We began with an 89-residue minibinder whose two helices lay along helical stretches of its target, a YbgF trimerisation domain-containing protein from Microbulbifer. Every structure and outcome here was computed, with no measured affinity behind it.

The target sequence was: MRSLPLLVSLILFSGPLMAHGNHQTSEDLREIKREIVKLRKEVHSLGDVRPATDEVRQLKKEVSRLRKDIRSMQDLILQLQTMVEEQSNQAQPEVVHHPVKERPKWACYMKDMRAGGMHSKGFTRVEAKGKLLETCSERGGVCFENKITCSNE

The starting binder was: MSKKDKKAIIKEARLSIKILKGLLSATKKLLKFAQKQLKIAEDLAKNLGVDNKDLIKQFKSKIKNFKGMIKSYKSRIKAFKKMIKELKQ

Folding the sequences together gives this model.
Amino acid sequence: MRSLPLLVSLILFSGPLMAHGNHQTSEDLREIKREIVKLRKEVHSLGDVRPATDEVRQLKKEVSRLRKDIRSMQDLILQLQTMVEEQSNQAQPEVVHHPVKERPKWACYMKDMRAGGMHSKGFTRVEAKGKLLETCSERGGVCFENKITCSNE
Amino acid sequence: MSKKDKKAIIKEARLSIKILKGLLSATKKLLKFAQKQLKIAEDLAKNLGVDNKDLIKQFKSKIKNFKGMIKSYKSRIKAFKKMIKELKQ
Repeated sequence: MRSLPLLVSLILFSGPLMAHGNHQTSEDLREIKREIVKLRKEVHSLGDVRPATDEVRQLKKEVSRLRKDIRSMQDLILQLQTMVEEQSNQAQPEVVHHPVKERPKWACYMKDMRAGGMHSKGFTRVEAKGKLLETCSERGGVCFENKITCSNE
Repeated sequence: MSKKDKKAIIKEARLSIKILKGLLSATKKLLKFAQKQLKIAEDLAKNLGVDNKDLIKQFKSKIKNFKGMIKSYKSRIKAFKKMIKELKQ
């Protein structure tokens, strides 16, 4: 619900989920490209009926603008994908060799009546829960342990 | 203006509306797509400390432009629909 699902998505699913996100991103862009190709054909057909009107020229410009926007989006996405891949490589592809650099698998959440909503991460359920209770205490919360929900994602 | 001339103008206005609706659809998809990518970029900066301020700024600029384009396409579609309605009277 909070930033935790997004952080978990980036950290816990660095391999398979990032690959699915990149594939879906590529499919979305290809679909938009196909729509723009169809739009170019439709503008051309309108130009055959009403050549050289201000409207046909404007519609051609709009289609051309969208093609440029797709190219620039592809460039921005490539930059973002490179950054995501760099973070995944730093997440240590082999768990056994770098346990300190592994991403925590446990996420815990609570909503405290005084300290508000909080979340934590840890390599074990106990670590994540302990960090959460420490944060709650630092904020002056009531910190009921039975209000903590933890998951391994 | 003859009935034949009115029919031709209406036909061309309907073609323009069809094209504008396609532009609107494609731009809405680009907007949603850019918003997804912006959130990923912001999460990298906020949660992992990745220095990508320029990338975030570029996604935000794209989003602002797409929203403006969507407003323009909607307004132009409304204008053509009004013209067709008036020509049919």

On the binder's first helix, Ile19, Leu23, Leu30 and Phe33 met a long, mostly nonpolar strip of the target. On its second, Leu55 and Phe59 covered target Leu76 and Leu80. Salt bridges ran alongside, including binder Glu12 to target Arg50 and binder Lys62 to target Asp69. Each step mutated the best binder so far, the incumbent, and was judged against it.

The first step combined p.Thr27Ser and p.Gln58Asn. The threonine had grazed target Leu66, and the glutamine had rested on target Leu76. The pair scored level with the incumbent and was set aside. Both smaller side chains kept those contacts, so the carbons removed were probably doing little.

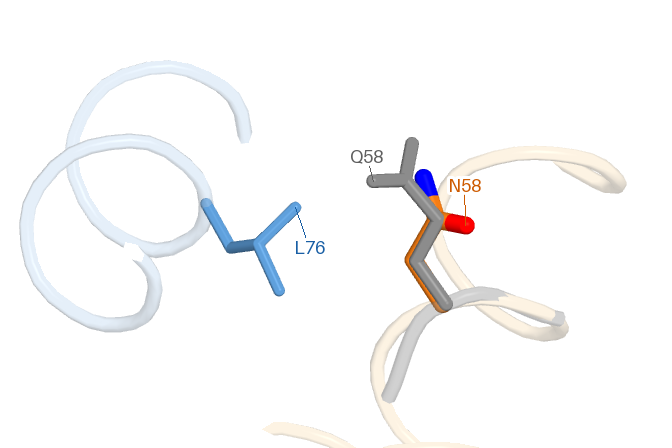
The p.Gln58Asn site beside target Leu76, with the old side chain gray, the new one orange and the target blue. Throughout, dashed lines are the polar contacts of just the one model drawn; the text goes by what most predictions agree on, which may be fewer bonds.

Next, p.Gln58Phe put an aromatic ring in place of that same second-helix glutamine on target Leu76. The calculation disfavored it. The ring reached target Ser72 and Met73 as well as Leu76, so lost contact was no explanation. Perhaps this spot suited a polar amide better than a rigid, bulky group.

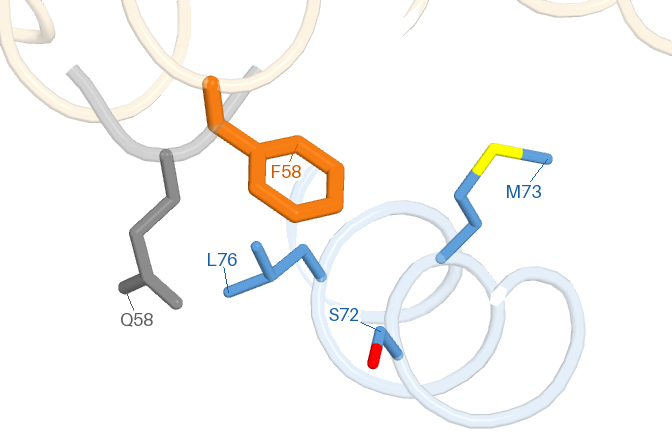
The p.Gln58Phe site with target Ser72, Met73 and Leu76.

With p.Asp43Glu, a first-helix acid that had no lasting contact with the target grew by one carbon. Predicted binding was essentially unchanged, and the incumbent stayed. The glutamate found no steady partner either, which likely explained the indifference.

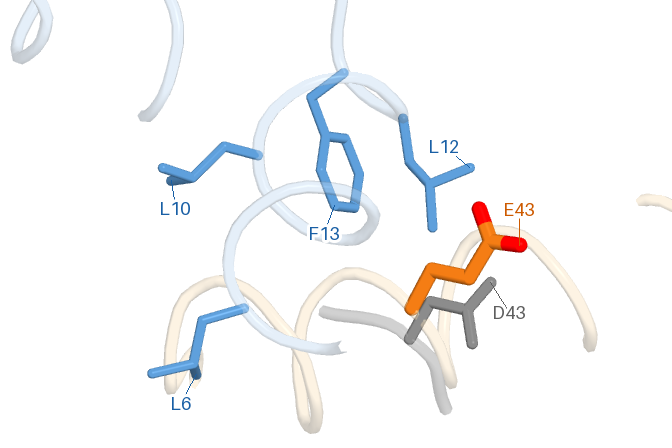
The p.Asp43Glu site with target Leu6, Leu10, Leu12 and Phe13.

Then came p.Leu23Val with p.Asn47Gln, both on the first helix. The leucine had nestled among target Leu39, Glu62, Val63 and Leu66, while the asparagine had no regular partner. The result was neither superior nor inferior by the score, and was not kept. Valine held on to target Leu39 and Leu66, and glutamine only brushed target Arg125 and Val126. A smaller nonpolar residue apparently preserved enough of the packing.

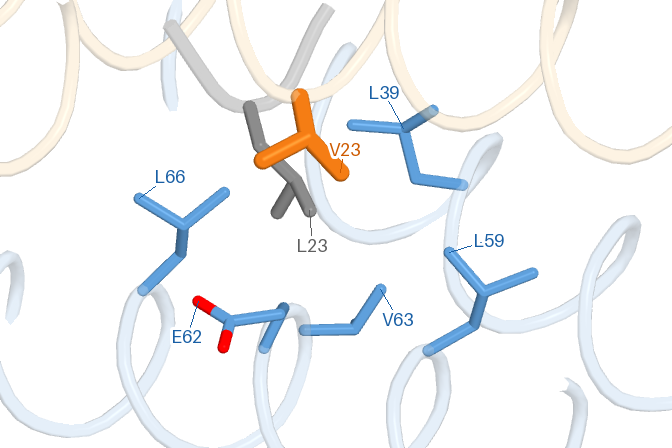
The p.Leu23Val site among target Leu39, Leu59, Glu62, Val63 and Leu66.

On the second helix, p.Asn65Asp added a negative charge where asparagine had skimmed target Arg65. The calculation had no real preference, so the asparagine remained. Aspartate touched the arginine just as lightly and formed no salt bridge, suggesting that nearby opposite charges were not enough without suitable geometry.

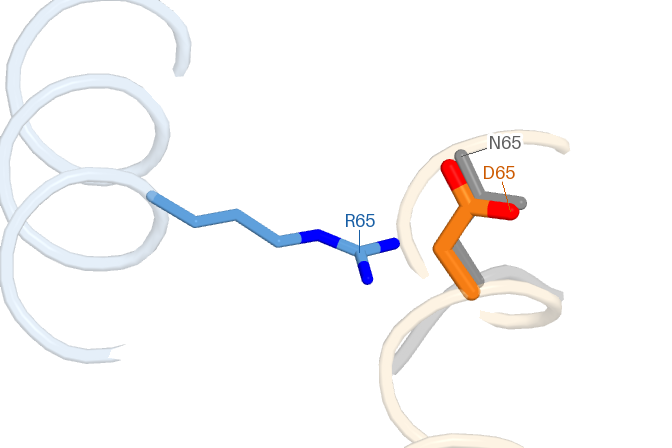
The p.Asn65Asp site with target Arg65.

The following step joined p.Ile19Met to p.Ala26Asp. The isoleucine had sat against target Glu42, Val43, Leu46 and Leu59, and the alanine had lightly touched target Ile32, Glu35 and Leu66. This variant was predicted to bind more weakly. Methionine lost target Leu46, while aspartate met target Ile36 but lay close to the like charge of target Glu35. Binder Lys29 also lost its salt bridge to target Glu31. Repulsion, poorer packing or both could have been responsible.

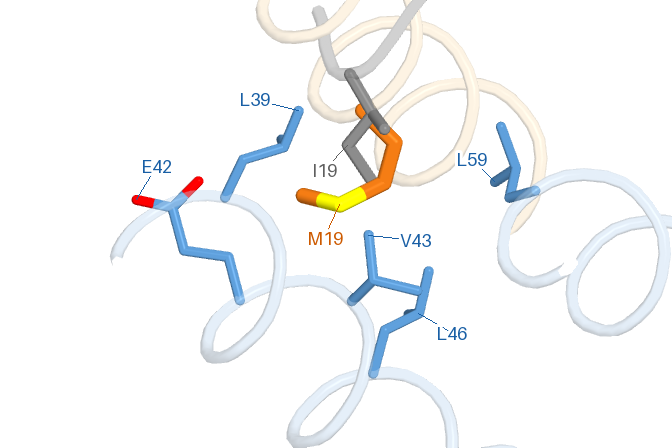
The p.Ile19Met site with target Leu39, Glu42, Val43, Leu46 and Leu59.

In p.Leu30Phe, a ring replaced the first-helix leucine that lay against target Ile32 and Ile70. It scored about even, leaving the incumbent in place. Phenylalanine added target Leu66, Asp69 and Met73, but binder Leu23 let go of target Val63 and binder Ala34 of target Met73. The gains and losses may have cancelled.

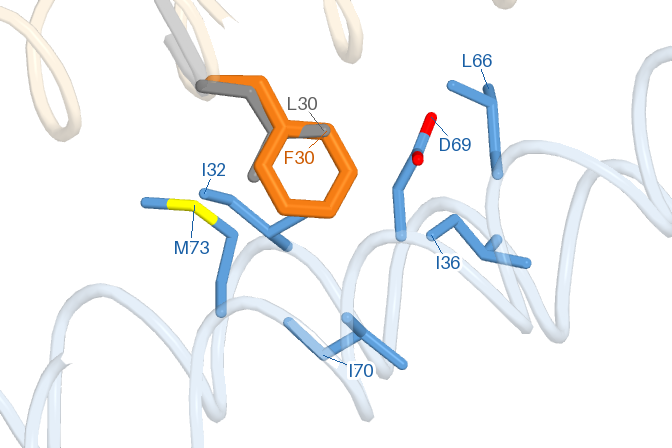
The p.Leu30Phe site with target Ile32, Leu66, Asp69, Ile70 and Met73.

Both helices changed with p.Ala34Gln and p.Phe59Leu. The alanine had touched target Met73, and the phenylalanine had spanned target Met73, Leu76 and Leu80. Together, these mutations were expected to hurt. Glutamine still met the methionine, but leucine reached only target Leu76, and binder Lys62 slipped off target Met73. Losing the ring's broad nonpolar cover was a plausible cause, though neither mutation was tested alone.

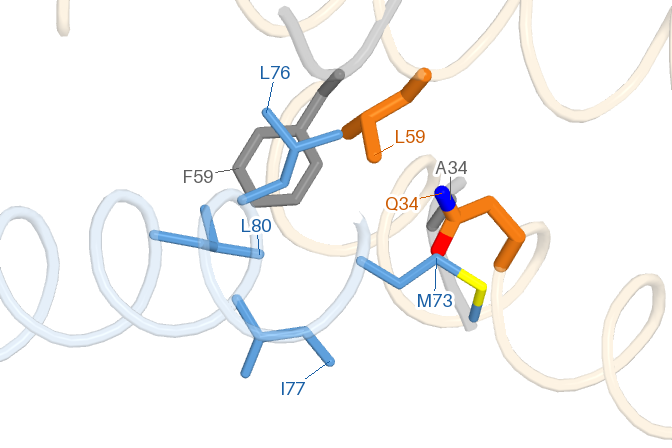
The p.Phe59Leu and p.Ala34Gln sites with target Met73, Leu76, Ile77 and Leu80.

Two first-helix side chains grew in p.Thr27Leu and p.Phe33Trp. The threonine had only glanced off target Leu66, whereas the phenylalanine had contacted target Thr25, Asp28, Leu29, Met73 and Ile77. The design scored below the incumbent. It sat in a different pose, with leucine on target Met73 and tryptophan trading target Met73 and Ile77 for Leu80 and Val84. The combined bulk may not have fitted the original arrangement.

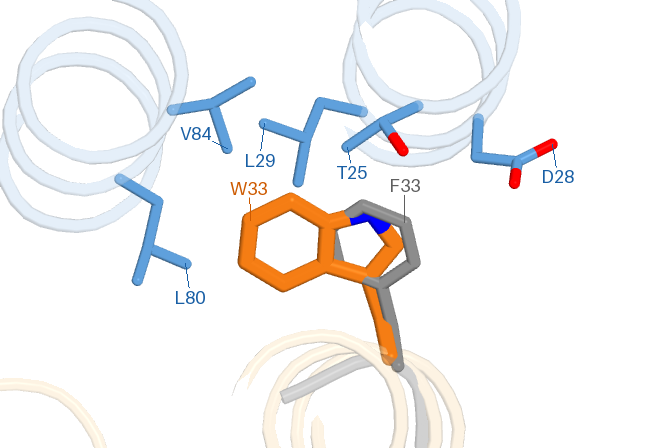
The p.Phe33Trp site with target Thr25, Asp28, Leu29, Leu80 and Val84, the old binder overlaid on the new pose.

Another step paired p.Leu30Asp with p.Val50Ile. The leucine's partners had been target Ile32 and Ile70, and the valine, in the binder's loop, had leaned on target Gln87. The calculation strongly disfavored this design. The binder could not be placed reliably, so there were no new contacts to read. Burying a charge among nonpolar residues is costly, which made the aspartate a likelier cause than the conservative loop mutation.

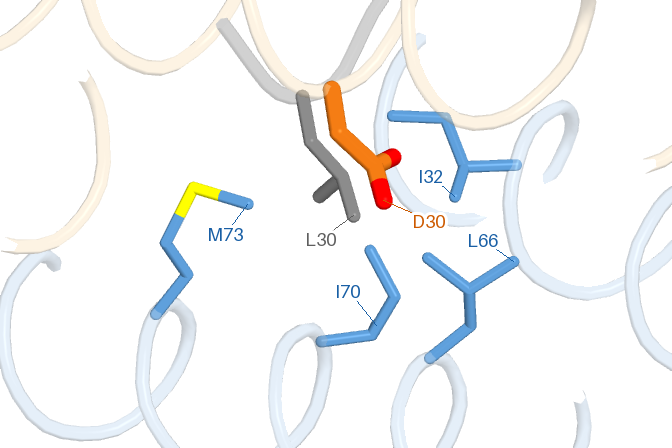
The p.Leu30Asp site with target Ile32, Leu66, Ile70 and Met73.

After that, p.Leu23Ile reshaped the leucine amid target Leu39, Glu62, Val63 and Leu66, while p.Phe66Glu removed a second-helix ring from target Asp69 and Met73. Expected binding hardly moved, and neither was carried forward. Isoleucine kept the leucine's nonpolar partners. The glutamate sat near the like charge of target Asp69, and binder Leu30 shifted from target Ile32 and Ile70 to Met73. The contacts did not explain why this was tolerated.

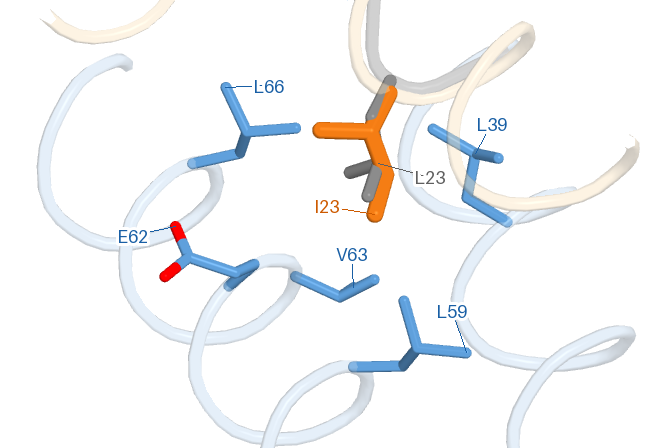
The p.Leu23Ile site among target Leu39, Leu59, Glu62, Val63 and Leu66.

The mutations p.Phe33Asn and p.Gln37Asn lay one helical turn apart. The ring had touched target Thr25, Asp28, Leu29, Met73 and Ile77, and the glutamine had hydrogen-bonded to target Thr25 while resting on target Ile77 and Leu80. Predicted to bind more tightly, this design became the incumbent. Binder Asn33 hydrogen-bonded to the backbone of target Thr25, and binder Asn37 bonded to target Asn22 and Thr25 while keeping the glutamine's packing. Binder Lys36 now met target Thr25, and binder Ile40 met target Gly21 and Asn22. Shorter polar side chains probably let the helix settle against this polar stretch, though the credit belonged to the pair.

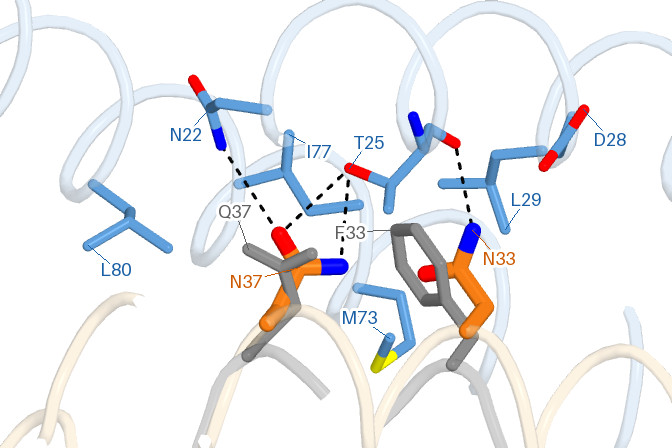
The p.Phe33Asn and p.Gln37Asn sites with target Asn22, Thr25, Asp28, Leu29, Met73, Ile77 and Leu80.

On that background, p.Glu12Ala removed the first-helix acid that had lain against target Arg50 in a salt bridge. It was expected neither to help nor to hurt, and glutamate was retained. Alanine still touched the arginine, so that particular bridge seemed to add little, as is common for ion pairs exposed to water.

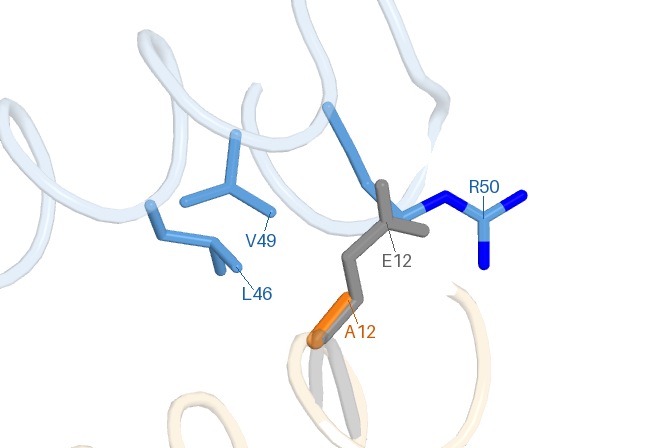
The p.Glu12Ala site with target Leu46, Val49 and Arg50, the old binder overlaid on the new pose.

Two leucines turned polar in p.Leu23Lys and p.Leu48Gln. The first had contacted target Leu39, Glu62, Val63 and Leu66, and the second target Ile11, Met18 and Gln87. The variant was inferior by the score. Lysine gained a salt bridge to target Glu62 and a hydrogen bond to the backbone of target Leu59, but lost target Leu39 and Val63. Glutamine kept only target Gln87. Binder Tyr73 also released target Glu62, and binder Phe59 left target Leu80. The new polar bonds probably failed to repay the lost nonpolar packing.

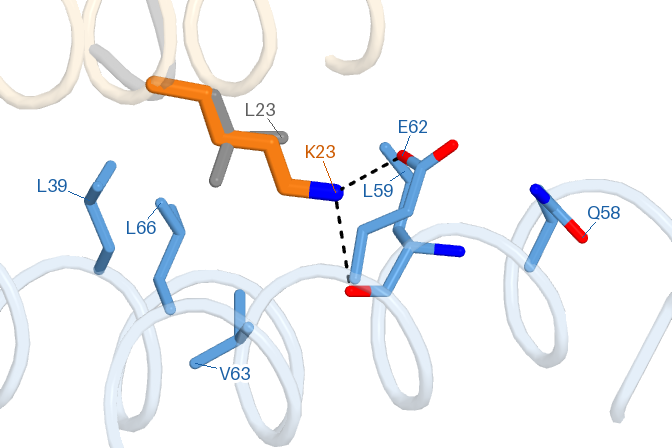
The p.Leu23Lys site with target Leu39, Leu59, Glu62, Val63 and Leu66, the old binder overlaid on the new pose.

Then p.Ser16Asp replaced a first-helix serine in faint contact with target Leu46, Glu55 and Leu59. It scored above the incumbent and took its place. Aspartate formed a salt bridge with target Arg50, and binder Glu12 gained a backbone hydrogen bond to the same arginine. These gains apparently outweighed both the nearby negative charge of target Glu55 and the loss of binder Asn37's bond to target Asn22.

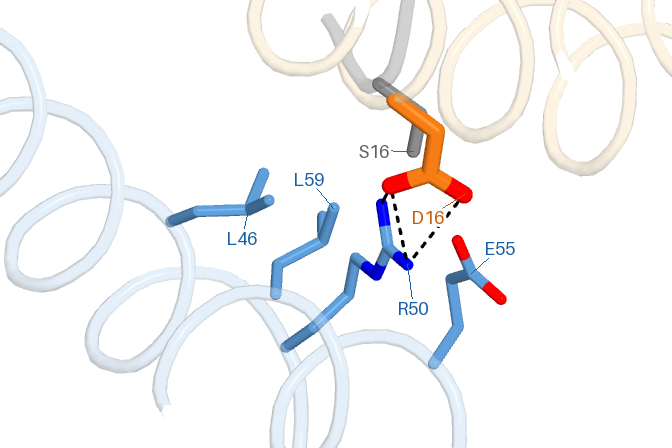
The p.Ser16Asp site with target Leu46, Arg50, Glu55 and Leu59.

With p.Glu12Asp and p.Leu23Tyr, the acid on target Arg50 was shortened, and the leucine among target Leu39, Glu62, Val63 and Leu66 became aromatic. The calculation rated the pair about equal to the incumbent, which stood. Aspartate kept the old contacts and made a salt bridge to the arginine. Tyrosine added target Val43 and Leu59, hydrogen-bonding to the latter's backbone, but binder Tyr73 lost target Glu62. This looked like an even exchange.

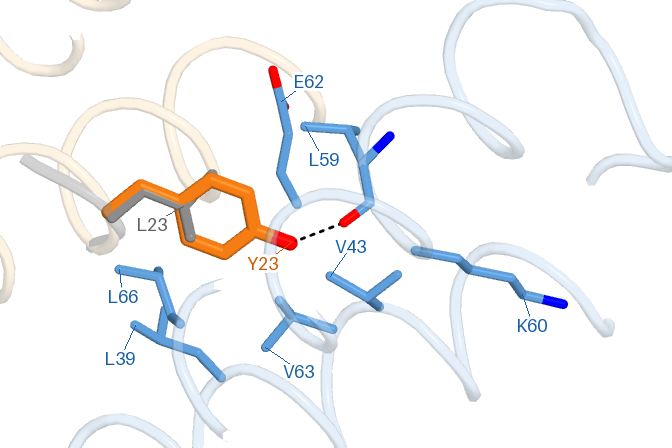
The p.Leu23Tyr site with target Leu39, Val43, Leu59, Glu62, Val63 and Leu66.

The best design overall therefore carried p.Ser16Asp, p.Phe33Asn and p.Gln37Asn. It scored far above the start, and its interface was predicted with confidence.

Its sequence was: MSKKDKKAIIKEARLDIKILKGLLSATKKLLKNAQKNLKIAEDLAKNLGVDNKDLIKQFKSKIKNFKGMIKSYKSRIKAFKKMIKELKQ

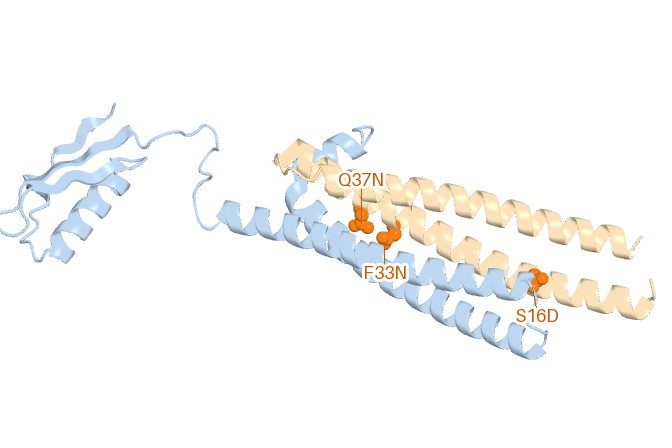
The whole final complex, with the target pale blue, the binder pale orange and the side chains changed from the start as orange spheres.

What, then, did this target want? The predictions favored a nonpolar interface with well-placed polar contacts toward either end: aspartate at binder position 16 facing target Arg50, and short amides together at binder positions 33 and 37 facing target Thr25. Binder Ile19, Leu23, Leu30 and Phe59 appeared to carry the packing, though most of that evidence came from paired mutations. Binder position 23 accepted valine, isoleucine or tyrosine, and position 30 accepted phenylalanine, while the mutations tried at 12, 43 and 65 mattered little.

The calculation disfavored binders with a charge at position 23, 26 or especially 30, a ring at 58, added bulk at 27 and 33 together, or leucine at 59 alongside glutamine at 34. Touching more of the target was not enough, and the predicted gains came where a side chain's length and chemistry appeared to match the surface opposite it.